# Fitting a nanobody to a charged surface

How do you grip a protein surface where acids and bases sit side by side, with only small nonpolar patches between them? Covering a charge strips away its water, and a binder has to offer something in return. That was the problem posed by our target, a pyridoxamine 5'-phosphate oxidase N-terminal domain-containing protein.

Here is the target: MTSIERLLEVYPLSPAPNSLAKESVTILPTHARVIAASPFCVIATVGDGGLDQSPRGDAPGFVTVRDERTLVVPDRRGNNRLDTLRNVVADPRVGLVFLVPGVGEELRVRGTAVVSTDPAELARHEVRGVRPASVLVVTVERVYFQCARAIKRSRLWDNEARVDPGTVPSAGQMTREAGGFGSDDEAADYDRELDARQDATLY

And here is the starting nanobody: QLQLVESGGGLVQAGGSLRLSCTASGSSYEMGWFRQGPGKEREFVAYINSFVDSTYYADSVKGRFTISRDNAKNTLYLQMNSLKSEDTAVYYCAAHDSEYGGTYVWGKGTRVTVSS

Folding the sequences together gives this model.
């Protein structure tokens, strides 16, 4: 599919009026309440590093709403790859998707971000005595919510749809395949060490 | 740029109370109190956001301090009760000035000394 004209031949219908009314150029009070209830979002970035997506999770409301055009996302301890931060420095465009467990609609935000080390921002996001090294300050350009169909089809919040974790490869197993660990025992050791390390370094 | 002037600091005995005020030259959705004790980094105390009607407190002051604001007077308050010696610090008012690049601005601070 290489042209918009060809695409519209496949999709000739116009958006419903209520679908268009779901969009806003600012954070409305209802949007702010969804963000405050959200323990999890994915942030998408584009820059010299290419296109990337990064999950961000913490207690509900960890992404704070400063005003109708501004969100603040703390950058918690991770693996020091810095892909998201590098992208933002090179190209400030960002997108966010907020999830609230048990809620089928998702909130989507589009805007631009800057990396900030302002002491007031860092101190405000301190958890367990640890400040984030930086925050992303997002200037909001569009906010809209996504209908619940994807969540309903996937049964994402349905307990009966949860998989047995043993049926999905572990981090150690995936690392063994990618990095060439010599044995299943090494992969299992990696999994045990990783789990304990992650629990000890959440902040 | 938004200007902030703190007042209400002073000397108080442990267990006592004190109320700090911060008058702002204009409005801001997000205002808060920070403090810096001797030889320590500046730390968060409390903030209030009037866009989402929320308040938040550092664990060290929760239950003892109350932040509030009077929007008509552009004035932020910090009621400090059950004061401890570790509350001794210079207390700074901070507000987010969303004009001209959007940054936190600070007052010059007001000193609180809690004696035993």
């Amino acid at each position: 599919m290489t042209s918009i004209e060809r695409l519209l031949e496949v999709y000739p219908l116009s958006p419903a009026p209520n679908s268009l009314a779901k969009e806003s150029v600012t954070i409305l009070p209802t949007h702010a309440r969804v963000i405050a209830a959200s323990p999890f979002c994915v942030i998408a970035t584009v820059g010299d590093g290419g296109l990337d997506q990064s999950p961000r999770g913490d207690a509900p409301g960890f992404v704070t709403v400063r005003d109708e055009r501004t969100l603040v996302v703390p950058d918690r301890r991770g693996n020091n790859r810095l892909d998201t931060l590098r992208n933002v420095v090179a190209d400030p465009r960002v997108g966010l998707v907020f999830l609230v467990p048990g809620v089928g609609e998702e909130l989507r935000v589009r805007g631009t971000a800057v990396v900030s080390t302002d002491p007031a921002e860092l101190a405000r996001h301190e958890v367990r005595g640890v400040r984030p090294a930086s925050v992303l300050v997002v200037t909001v350009e569009r906010v809209y919510f996504q209908c619940a169909r994807a969540i309903k089809r996937s049964r994402l919040w349905d307990n009966e749809a949860r998989v047995d974790p043993g049926t999905v490869p572990s981090a150690g197993q995936m690392t063994r395949e990618a990095g060439g660990f010599g044995s299943d025992d090494e992969a299992a050791d990696y999994d045990r060490e990783l789990d304990a390390r992650q629990d000890a370094t959440l902040y | 740029q938004l200007q902030l002037v703190e007042s209400g600091g002073g000397l108080v005995q442990a267990g006592g109370s004190l109320r700090l005020s911060c008058t702002a030259s204009g409005s801001s959705y997000e205002m808060g109190w920070f403090r810096q004790g001797p030889g320590k980094e500046r730390e968060f105390v409390a903030y209030i956001n009037s866009f989402v009607d929320s308040t938040y407190y550092a664990d060290s002051v929760k239950g003892r301090f109350t932040i509030s604001r009077d929007n008509a007077k552009n004035t932020l308050y910090l009621q400090m009760n059950s004061l401890k010696s570790e509350d001794t610090a210079v207390y700074y008012c901070a507000a987010h000035d969303s004009e001209y690049g959007g940054t936190y601005v600070w007052g010059k601070g007001t000193r609180v000394t809690v004696s035993s």

All structures and binding outcomes here were computed, not measured. Numbering runs sequentially along each chain, without an antibody scheme. Every edit was made in the binder, and each variant was compared with the best design so far, the reference.

## Phenylalanine 51 to histidine, tyrosine 104 to leucine

This variant lost a great deal of predicted affinity. Phe51 had rested against target Ile27, Val65, Asp67 and Glu68, and Tyr104 against target Ala120 and Glu121. With both patches altered, no reliable pose emerged, and neither edit could be singled out.

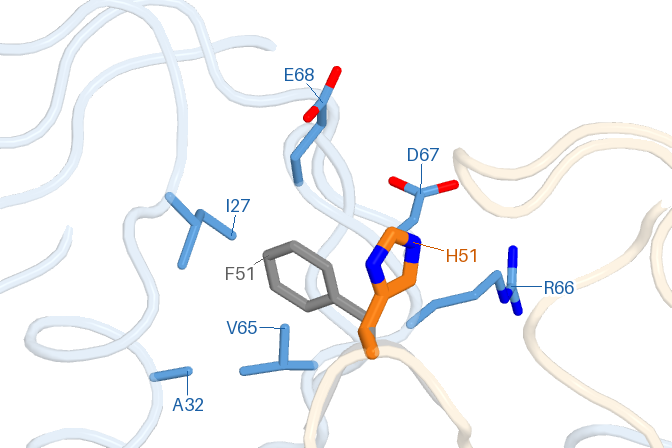
Phenylalanine 51 to histidine, overlaid on the earlier pose, with the old side chain gray, the new one orange, and target residues including Ile27 and Val65 blue. Throughout, dashed lines are the polar contacts of just the one model drawn; the text counts only contacts that most of the models share.

## Phenylalanine 51 to leucine, histidine 96 to phenylalanine

Once these edits were made, the nanobody was predicted to bind more loosely. They removed the ring at 51 and the histidine that hydrogen-bonded to target Arg66. Where the new side chains sat was uncertain.

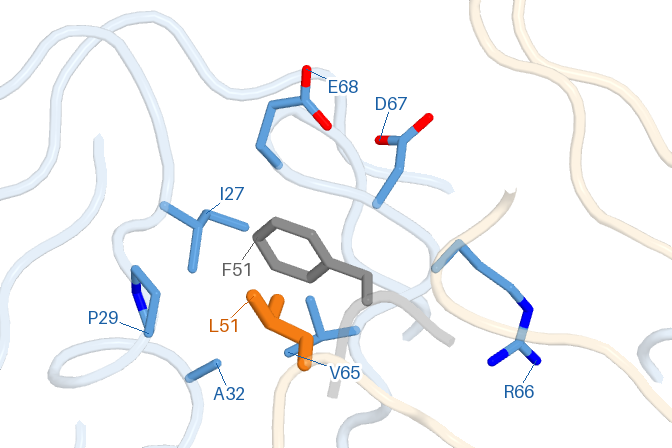
Phenylalanine 51 to leucine, near target Ile27, Val65 and Asp67.

## Phenylalanine 51 to tyrosine

With tyrosine installed, the model gave us a superior binder, our new reference. The ring still lay against target Val65, Asp67 and Glu68, while packing against Ile27 gave way to a hydrogen bond with that loop residue's backbone. The added hydroxyl probably explained the gain.

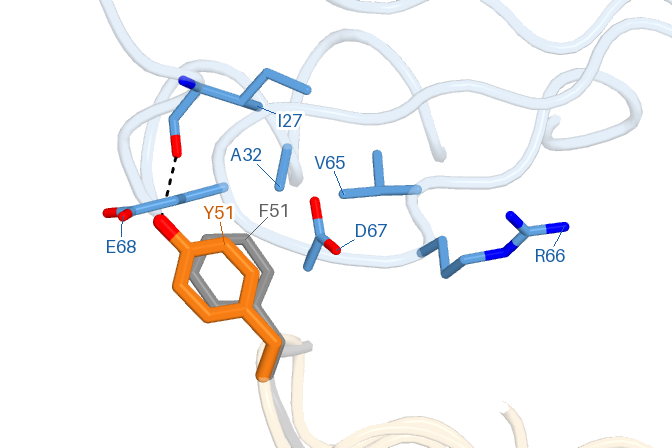
Phenylalanine 51 to tyrosine, near target Ile27, Val65 and Glu68.

## Glutamate 30 to aspartate

Here, predicted binding fell below the reference. Glu30 had formed salt bridges with target Arg66 and Arg124. Aspartate, one carbon shorter, still touched Arg66 but bridged only to Arg124, and stayed near the like charge of target Glu121. The lost reach plausibly mattered.

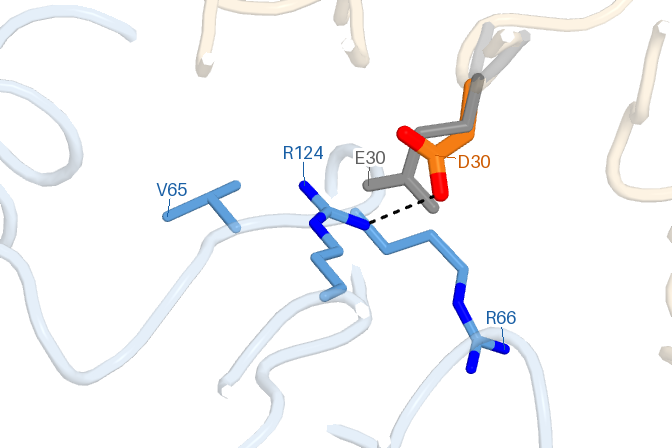
Glutamate 30 to aspartate, with target Arg66 and Arg124.

## Asparagine 49 to glycine

Versus the reference, this variant was predicted to bind far worse. Asn49 had hydrogen-bonded to the backbone of target Val65 and Arg66, in a strand. Glycine has no side chain to do that, which may be why the binder found no dependable position.

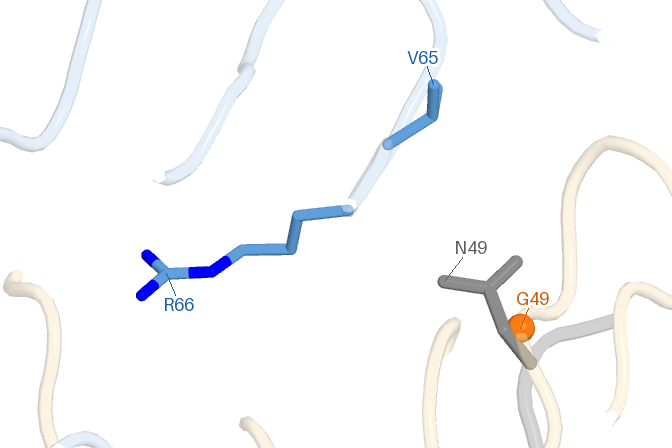
Asparagine 49 to glycine, beside target Val65 and Arg66.

## Tyrosine 29 to arginine, glutamate 30 to alanine

This pair lost much of the modelled affinity. You might expect arginine to suit target Asp67, where Tyr29 had rested, but alanine also removed the acid that bridged to target Arg66 and Arg124. The pose was too uncertain to show any compensation.

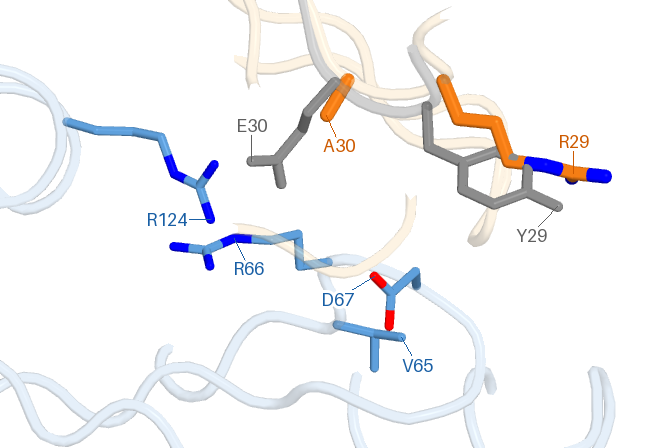
Tyrosine 29 to arginine and glutamate 30 to alanine, overlaid on the earlier pose near target Arg66, Asp67 and Arg124.

## Tyrosine 104 to histidine

After this edit, the nanobody was expected to bind about as before, so Tyr104 stayed. Histidine kept the packing against target Ala120 and Glu121, and made hydrogen bonds to Asp118 where tyrosine had simply touched it. Perhaps those bonds only replaced ones made with water.

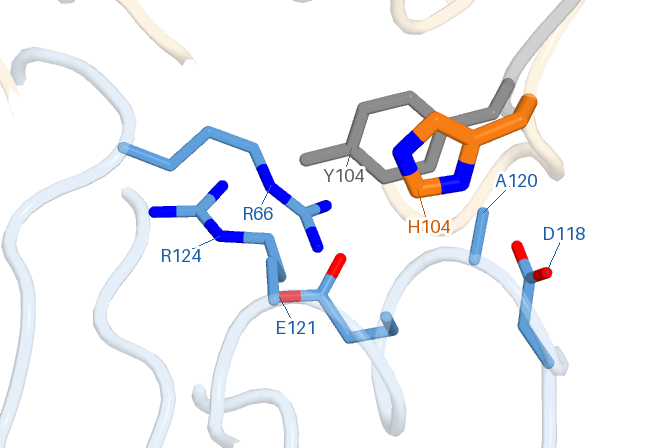
Tyrosine 104 to histidine, with target Asp118, Ala120 and Glu121.

## Tyrosine 29 to arginine, histidine 96 to glutamine

With these installed, the prediction was a far inferior binder, without a trustworthy pose. Rings had been removed from beside both target Asp67 and Arg66. Flexible side chains may have covered that surface poorly, though we cannot divide the blame.

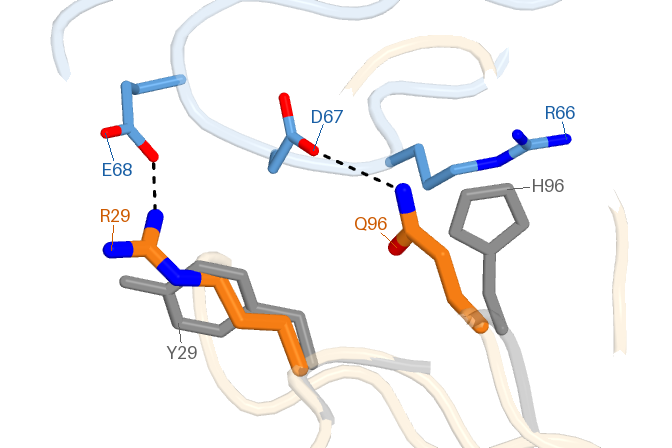
Tyrosine 29 to arginine and histidine 96 to glutamine, near target Arg66 and Asp67.

## Valine 52 to leucine

For computed binding, the result was a loss relative to the reference. Binder Val52 had sat against target Val65, and the leucine variant could not be placed reliably. Both residues are nonpolar, so size or branching was the likely trouble.

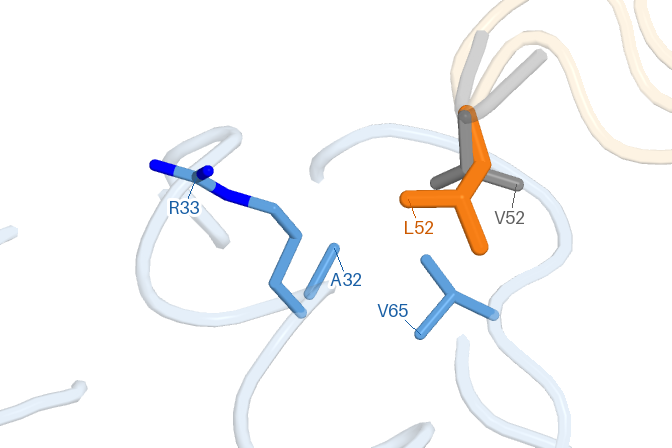
Valine 52 to leucine, near target Ala32, Arg33 and Val65.

## Glutamate 30 to aspartate, histidine 96 to phenylalanine

Against the reference, this pair bound far better in the model, and both edits were carried forward. Phe96 gave up histidine's hydrogen bond to target Arg66 but packed against both Arg66 and Thr70, while binder Tyr104 gained a hydrogen bond to Arg66. Asp30 kept the bridge to target Arg124 and was no longer close to Glu121.

Remember that aspartate alone had hurt. Adding Phe96 made the difference, possibly by covering the strands better. Yet Phe96 had also appeared in a losing variant, alongside Leu51 and Glu30, so its company mattered.

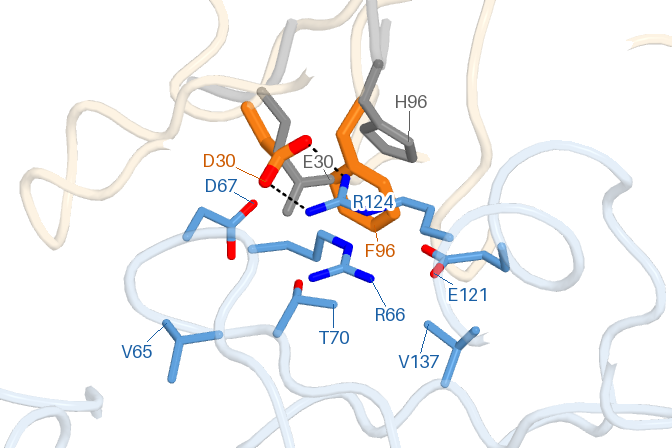
Glutamate 30 to aspartate and histidine 96 to phenylalanine, with target Arg66, Thr70 and Arg124.

## Asparagine 49 to aspartate, threonine 103 to asparagine

This variant suffered a large loss of predicted affinity, and its pose was unresolved. Aspartate cannot donate hydrogen bonds as asparagine can, a likely handicap against the backbone of target Val65 and Arg66. But Thr103, which had bonded to target Asp118, changed too.

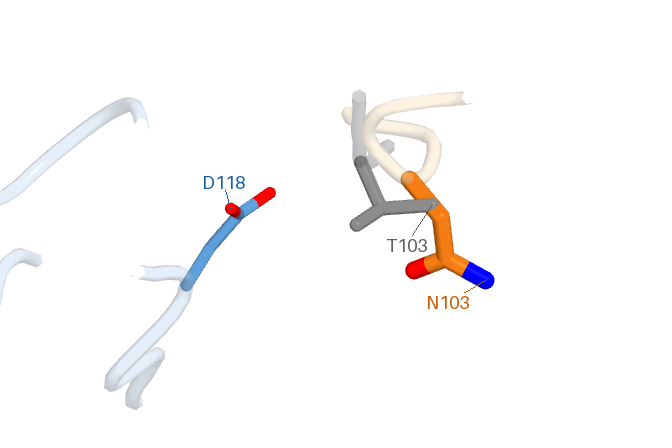
Threonine 103 to asparagine, overlaid on the earlier pose beside target Asp118.

## Tyrosine 51 to lysine

Once lysine went in, modelled binding became far looser. Tyr51 had bonded to the backbone of target Ile27 and lain against Asp67 and Glu68. No convincing pose remained, suggesting that a positive charge could not replace the ring and hydroxyl, even beside acids.

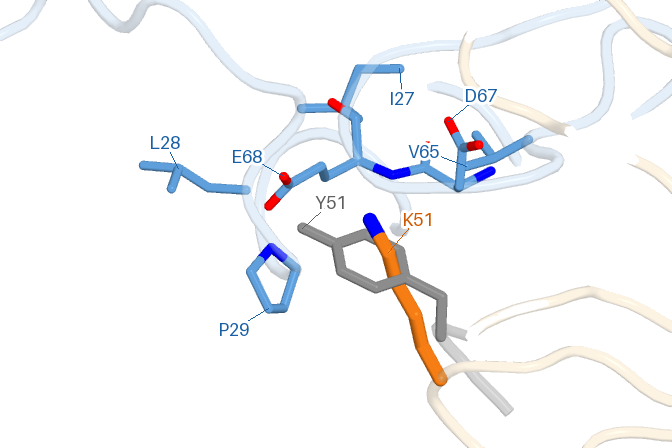
Tyrosine 51 to lysine, overlaid on the earlier pose near target Ile27, Asp67 and Glu68.

## Tyrosine 47 to valine

With valine in place, the nanobody was predicted to be a superior binder, and it became the reference. Old and new side chains both leaned on target Arg124, in a helix, so the contacts did not explain the gain.

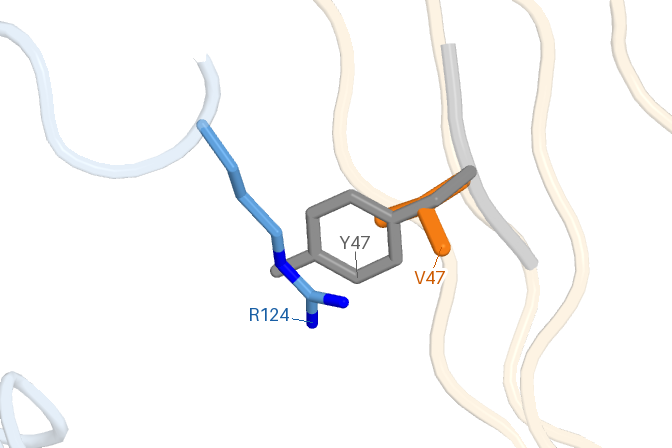
Tyrosine 47 to valine, beside target Arg124.

## Aspartate 30 to glycine, tyrosine 100 to arginine

Predicted binding showed a large loss, and the binder's placement became uncertain. Asp30 had touched target Arg66 and paired with Arg124, whereas Tyr100 had no consistent partner. That made glycine the likelier cause, without clearing arginine.

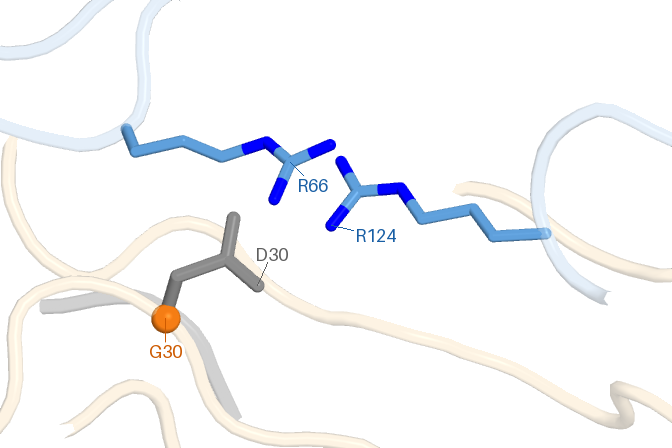
Aspartate 30 to glycine, overlaid on the earlier pose near target Arg66 and Arg124.

## Aspartate 30 to threonine

Compared with the reference, this variant was computed to bind far worse. Threonine gained a hydrogen bond to the backbone of target Arg66 but lost the salt bridge to Arg124. Binder Val47 and Tyr104 also let go of Arg124, although Tyr56 now touched it, and binder Asn49 lost its bond to Arg66. The acid seemed to organize its surroundings.

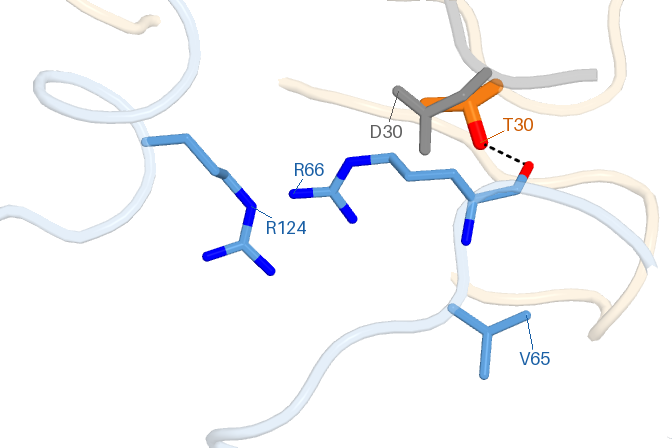
Aspartate 30 to threonine, with target Val65, Arg66 and Arg124.

## Serine 98 to leucine

The leucine variant lost predicted affinity. Serine's hydrogen bond to target Asp67 was replaced by simple packing, and a nonpolar group was probably a poorer neighbour for that carboxylate.

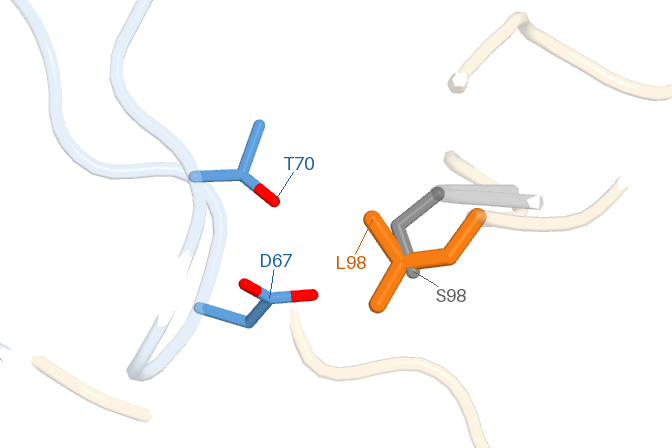
Serine 98 to leucine, near target Asp67 and Thr70.

## Tyrosine 29 to arginine, tyrosine 51 to arginine

Once both arginines were in, the nanobody was expected to bind far more loosely, with no credible pose. Both tyrosines had covered target Asp67, and Tyr51 had also reached the backbone of target Ile27. Again, opposite charge appeared a poor substitute for rings.

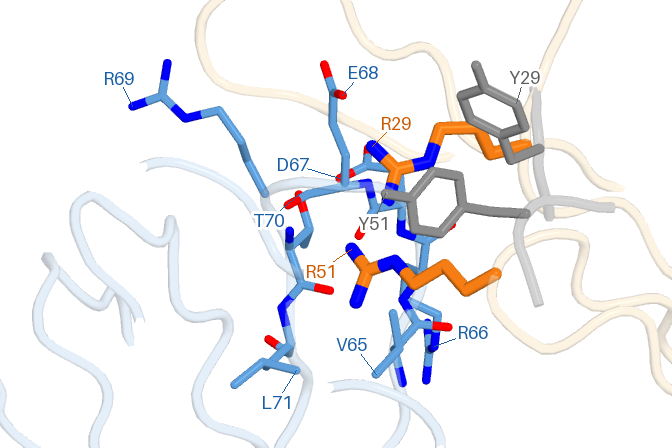
Tyrosines 29 and 51 to arginine, overlaid on the earlier pose near target Val65, Asp67 and Glu68.

## Phenylalanine 96 to glutamate, tyrosine 104 to valine

With this pair installed, the model returned a far inferior binder that it could not place securely. Phe96 had covered target Arg66 and Thr70. Tyr104 had packed against target Ala120 and Glu121 and bonded to Asp118 and Arg124. Losing either ring could have been responsible.

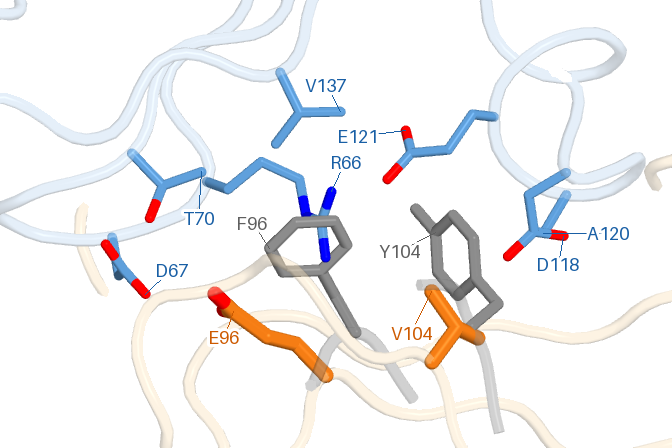
Phenylalanine 96 to glutamate and tyrosine 104 to valine, with target Arg66, Thr70, Ala120 and Glu121.

## What this target wants

The best design was the tyrosine 47 to valine variant, which also carried phenylalanine 51 to tyrosine, glutamate 30 to aspartate and histidine 96 to phenylalanine. It had a confidently modelled interface and was predicted to bind far better than the start.

Here is its sequence: QLQLVESGGGLVQAGGSLRLSCTASGSSYDMGWFRQGPGKEREFVAVINSYVDSTYYADSVKGRFTISRDNAKNTLYLQMNSLKSEDTAVYYCAAFDSEYGGTYVWGKGTRVTVSS

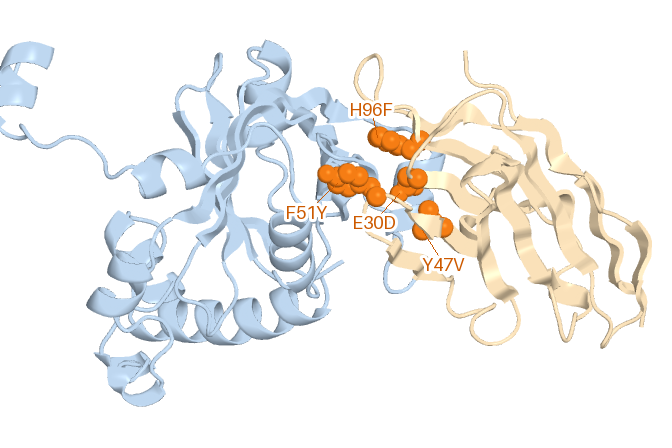
The final complex, with the target pale blue, the binder pale orange, and side chains that differ from the start as orange spheres.

So what should you take away? Along the target's strands and nearby loops, the predictions favored binder rings and well-placed hydrogen bonds: Tyr51 reaching the backbone of Ile27, Phe96 over Arg66 and Thr70, Asn49 against the strand backbone, and Ser98 beside Asp67. They also preferred compact Val52 against target Val65. Binder Tyr29 stayed, though it was never changed alone.

On the helical side, they favored an acid at binder position 30, aspartate when accompanied by Phe96, and valine at 47, both facing target Arg124. At 104, tyrosine and histidine did about equally well where compared. Binder Phe34, Phe44 and Trp106 packed against this helix, and Glu41 and Arg42 held target Arg131, but none of these was varied.

The predictions argued against removing the acid at 30, putting leucine at 52 or 98, and trading interface rings for charged side chains just because an opposite charge lay nearby.